User: How does this 85-residue minibinder sit on its target, a DNA-binding PadR family transcriptional regulator from Bacillota?

Target: MSVVKGRNYRHLTAFILLVLAQKEMHGGAIHSTLCETLPNFNTDTGAVYRCLQELESDKAVESVWNTSEPGPAKKIYNITPLGWEELDKWEEDIRHRLGNLQYFLTTYKNLKKDKKT

Starting design: GELSPEDLTPEELDEYNIIFFKYYGAKYEEVVAGATGKGKKKYSKELRKIARKNIRDFYKAFKENPELAKELADEFPNIVKVLAQ

Predicted starting complex, target first:
Amino acid sequence: MSVVKGRNYRHLTAFILLVLAQKEMHGGAIHSTLCETLPNFNTDTGAVYRCLQELESDKAVESVWNTSEPGPAKKIYNITPLGWEELDKWEEDIRHRLGNLQYFLTTYKNLKKDKKT
Amino acid sequence: GELSPEDLTPEELDEYNIIFFKYYGAKYEEVVAGATGKGKKKYSKELRKIARKNIRDFYKAFKENPELAKELADEFPNIVKVLAQ
């Protein structure tokens, strides 16, 4: 993943889908949930907005106006069956990347032991 | 007040789209299309009323709450300048 903050996070789409797979919610709530539950997650509302537009264009999510509750109506997003298929692809991708990152951490830890005085 | 998307610069519009997405889940352009009927979507009379109310309510909240204006100005300086007129 990029080490430059504010760049496109490769896994942002996966985590948006994961959040919506647990509970449908409006866009602001998606952003808040990501910020509250993922340590070191630092993305702005605009990035979430753009990802959701792409996901809706790809039919991985859909949205509907919720007018059944008191207060202002909000557009609520939910994951679709195509979105669940995308989650399966993301799971495989994330598994492979985790393996690569674990290799890095293990190798570097061992190198630091070897160079100790 | 009401701001036609056509009268906003690209930066102003992008910022207002993000603000409305944050508070209402839909970009400003989409809400305006619903409120005016221009989007050619089958918006019910009830949804059109709600879209108009969302636009009015946000503008009223912005005008009546200097704290909201200040909070938004840091992230969305271009549209806040327009709204503050």

Model: It has no reliable placement on the target. All structures and binding outcomes here are computed, not measured.

User: Any binding benefit from G25D, in a binder loop?

Model: G25 has no dependable contacts to start from. The mutation is a predicted liability, and the placement stays too uncertain to explain why.

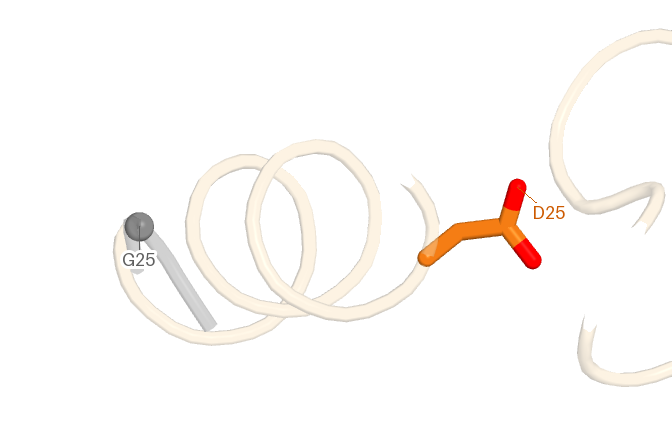
G25D, with the old binder laid onto the new pose, has old in gray and new in orange; target residues, blue in close-ups, are too distant to appear. Dashes in these pictures mark polar contacts in a single prediction; only those that persist from model to model count as bonds in the text.

User: Is I50A, in the binder's third helix, likely to strengthen binding?

Model: I50's contacts are also uncertain. Yes, stronger binding is predicted, making this the best design so far. The binder now settles into place, with A50 grazing target A73. Isoleucine may have been too bulky there.

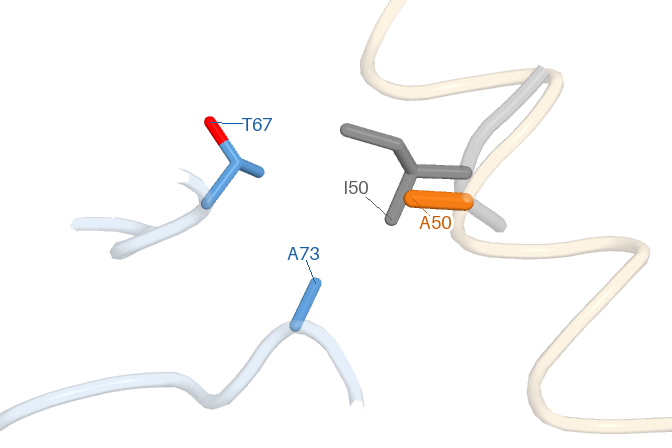
I50A beside target T67 and A73.

User: Would F21L/K27H be a step backward?

Model: Binder F21, in the first helix, nestles among target G27, T45, V48, Y49, L52 and Y77, while the binder's loop residue K27 leans on target Y49. Yes, predicted binding worsens sharply. The binder loses its defined position, and either mutation could be responsible.

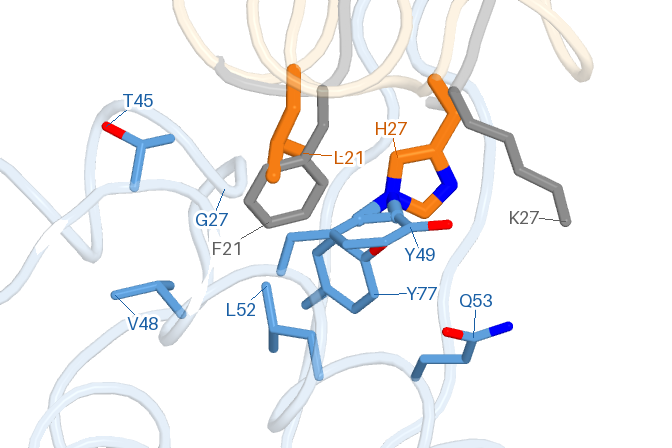
F21L/K27H with target residues including T45, Y49 and Y77.

User: Say what K22T does to the interaction.

Model: Binder K22, in the first helix, rests against target T45 and shares a backbone hydrogen bond with target G28. The mutation loosens the modelled interaction. T22 keeps that bond and adds a backbone hydrogen bond to target H26, while binder E75 gains a hydrogen bond to T45. However, binder positions 21 and 22 stop packing against T45, and binder E30 against target K75. The lost packing probably outweighs the new bonds.

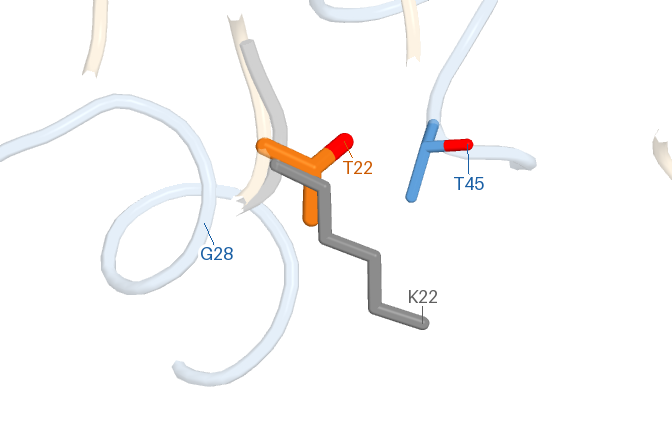
K22T beside target G28 and T45.

User: Any benefit from G25S?

Model: Binder G25 now makes a backbone hydrogen bond to target Y77. Serine is a major predicted liability, leaving no trustworthy pose. Since aspartate also hurts, this loop may need glycine's small size or backbone freedom.

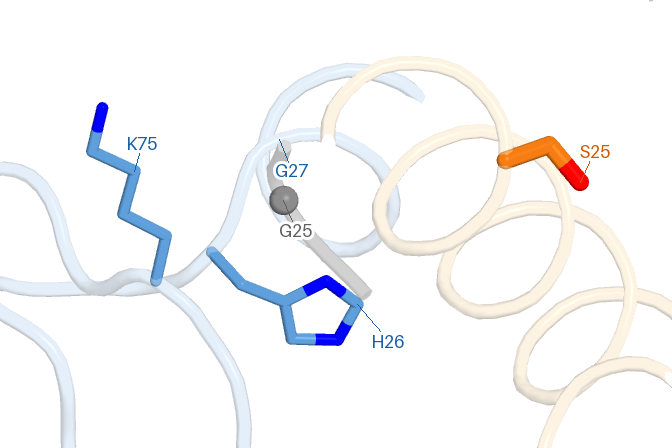
G25S laid onto the earlier design's pose, near target H26, G27 and K75.

User: Is K27P likely to strengthen binding?

Model: Binder K27 lies against target Y49. Yes, the predicted gain is large, and K27P joins I50A in the best design so far. P27 meets the same tyrosine, so the contacts alone don't explain it. Proline's ring may hold the loop in a shape that fits.

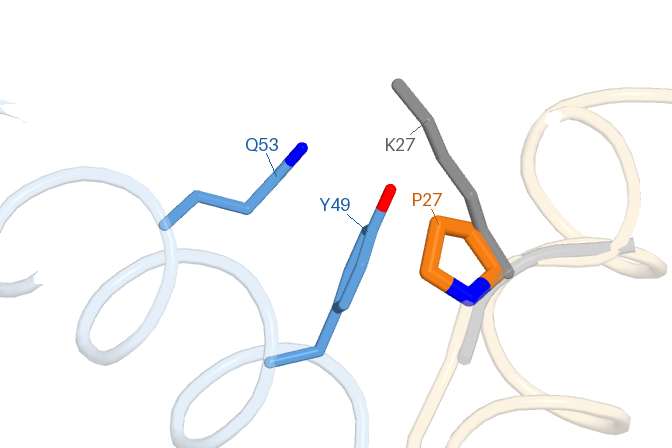
K27P beside target Y49 and Q53.

User: Would E30L set the binder back?

Model: E30, in its second helix, forms a hydrogen bond with target W65 and a salt bridge with target K75. Yes, modelled binding is much worse, with no settled pose. Leucine can supply neither polar interaction, which probably explains the loss.

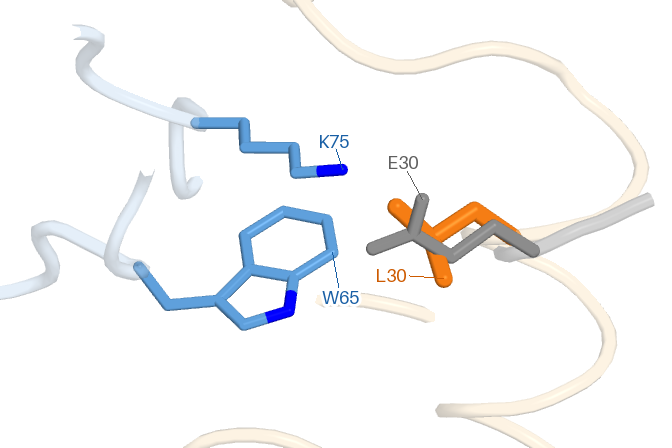
E30L beside target W65 and K75.

User: What does S4K/P5I do to the interaction?

Model: Both residues sit in the binder's opening loop, without lasting target contacts. Nothing notable is predicted, so the pair is not kept. The replacements also stay clear of the target.

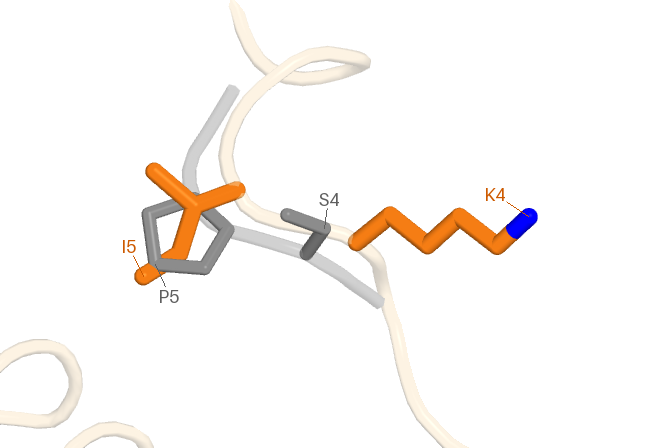
S4K/P5I, with no target residue near enough to draw.

User: Any binding benefit from P27L?

Model: Binder P27 rests on target Y49. None is predicted: leucine is a severe liability, and the placement becomes unreliable. This suggests proline offers a backbone constraint that hydrophobicity cannot replace.

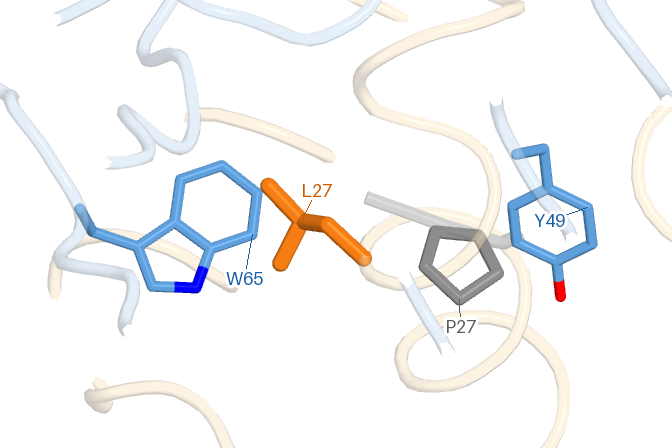
P27L laid onto the earlier design's pose, near target Y49 and W65.

User: Is I18G/F21I likely to strengthen binding?

Model: In the binder's first helix, I18 covers target T45, G46 and Y49, beside F21's broad patch. No, the pair is predicted to be about neutral and is not kept. G18 makes a backbone hydrogen bond to target T45, while I21 touches T45 and Y49 and bonds backbone to backbone with target G28.

Elsewhere, binder E30 gains a hydrogen bond to target Y49, and binder E75 no longer sits near target D44's like charge. Binder K22 loses its packing against T45, and binder G25 its bond to target Y77. Gains and losses seem to cancel.

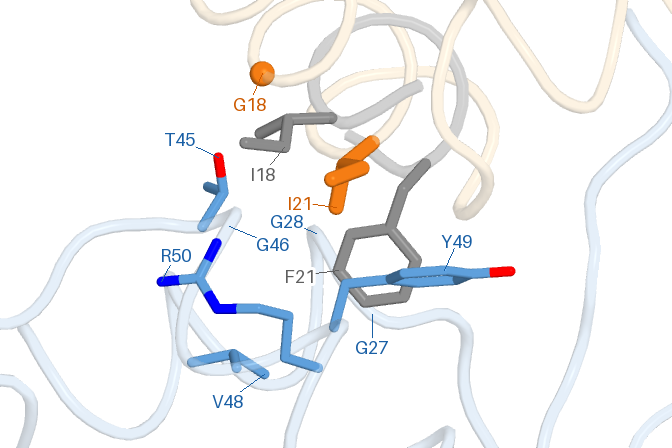
I18G/F21I with target residues including G28, T45, G46 and Y49.

User: Would F21L alone be a step backward?

Model: Binder F21 fills the patch around target V48, Y49, L52 and Y77. Yes, predicted binding falls steeply, and no clear pose remains. Leucine probably cannot fill the aromatic ring's space. Isoleucine may be tolerated alongside I18G because that interface rearranges.

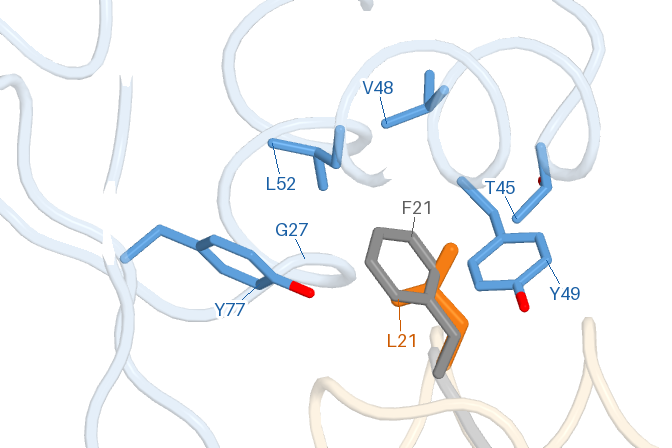
F21L with target residues including V48, Y49, L52 and Y77.

User: Say what N54V does to the interaction.

Model: N54, in the binder's third helix, hydrogen bonds to the backbone of target A73. Valine greatly loosens the modelled interaction. It only brushes target P72 and A73, and losing the amide's hydrogen bond is the likely cost.

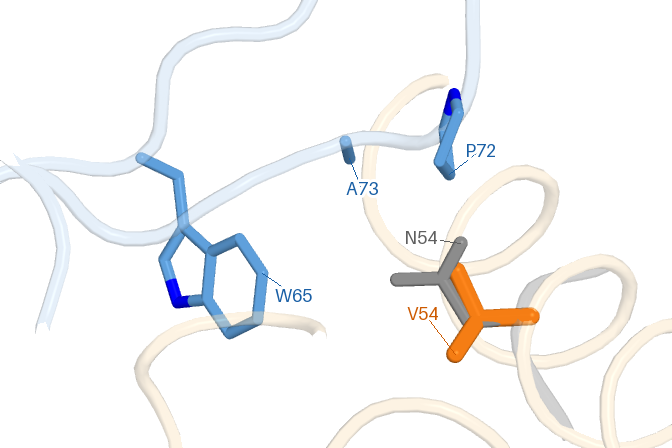
N54V beside target W65, P72 and A73.

User: Any benefit from I18H?

Model: Binder I18 lies across target T45, G46 and Y49. Histidine is a large predicted liability, just skimming T45 and G46. Its polar ring may fit poorly, whereas glycine, tolerated alongside F21I, has no side chain to accommodate.

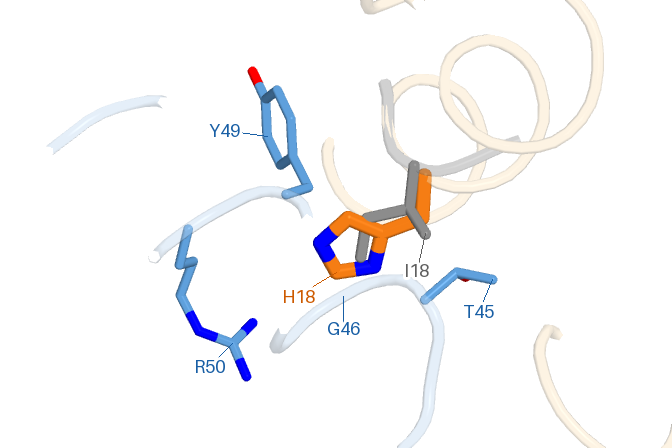
I18H beside target T45, G46, Y49 and R50.

User: Is E75Q likely to strengthen binding?

Model: E75, in the binder's fourth helix, sits near target D44, and both are negative. No, the prediction is neutral, so E75 stays. Q75 makes no lasting contact, and the repulsion it removes is probably minor.

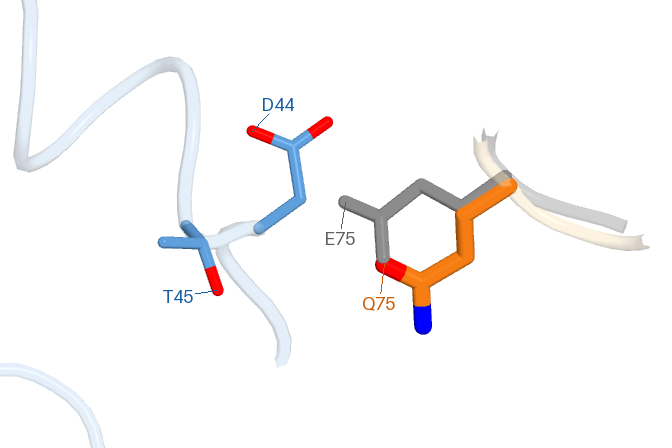
E75Q near target D44 and T45.

User: Would G34I/K41I be a step backward?

Model: Neither G34, in the binder's second helix, nor its loop residue K41 consistently touches the target. No, this is a predicted step forward, and both mutations enter the best design so far. I34 packs against target W65, while I41 makes no lasting contact. Covering the tryptophan is a plausible reason, but neither mutation is tested alone.

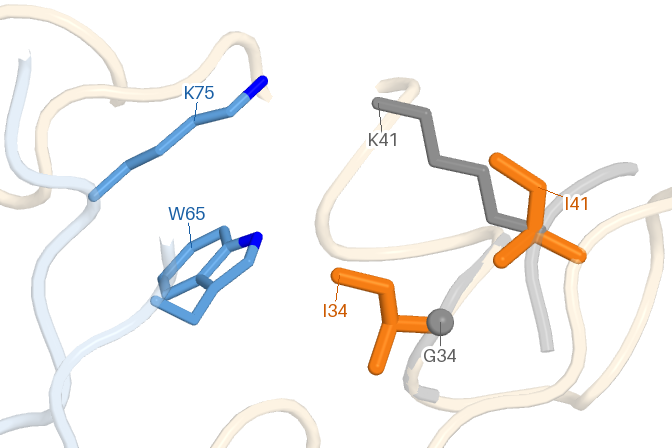
G34I/K41I with target W65 and K75.

User: What does N17M do to the interaction?

Model: N17, in the binder's first helix, only grazes target Y49. Methionine loosens the predicted interaction and is not kept. It packs more fully against Y49, so the contacts don't explain the decline.

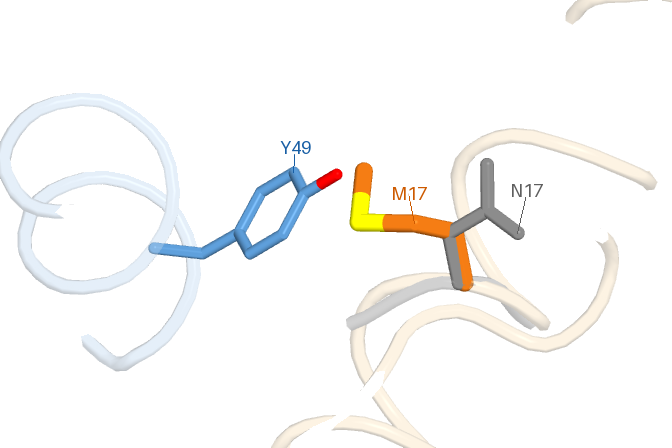
N17M beside target Y49.

User: Which design is best overall?

Model: The one carrying K27P/G34I/K41I/I50A, with a confidently modelled interface and far better predicted binding than the start.

Final design: GELSPEDLTPEELDEYNIIFFKYYGAPYEEVVAIATGKGKIKYSKELRKAARKNIRDFYKAFKENPELAKELADEFPNIVKVLAQ

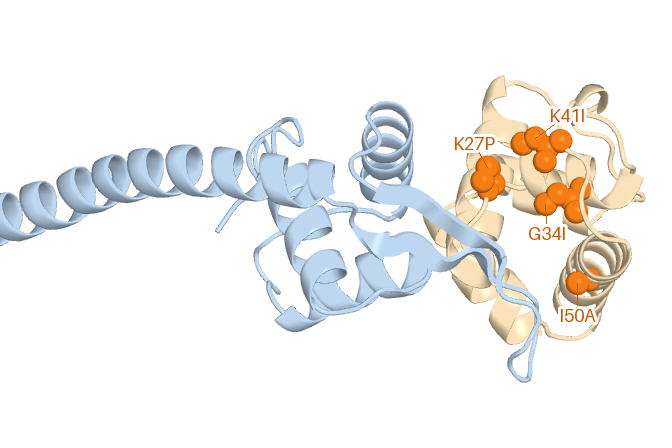
The final complex, with the target pale blue, the binder pale orange and side chains that differ from the start as orange spheres.

User: What does this target want from a binder?

Model: The predictions favor hydrophobic I18 and aromatic F21 against the target helix bearing T45 and Y49. In the following binder loop, they favor glycine at 25, bonding to target Y77, and proline at 27, against Y49. Nearby, binder Y24 rests on target P72 and pairs backbones with target K75.

Target W65 is covered by the binder's nonpolar A26, V31, I34 and L47. Polar side chains are preferred at binder E30, for target W65 and K75, and binder N54, for the backbone of target A73. Small alanine suits position 50.

The predictions argue against adding a side chain at 25, using leucine at 21 or 27, or making 30 or 54 hydrophobic. I18H, K22T and N17M are also disfavored, the latter two despite gaining new contacts.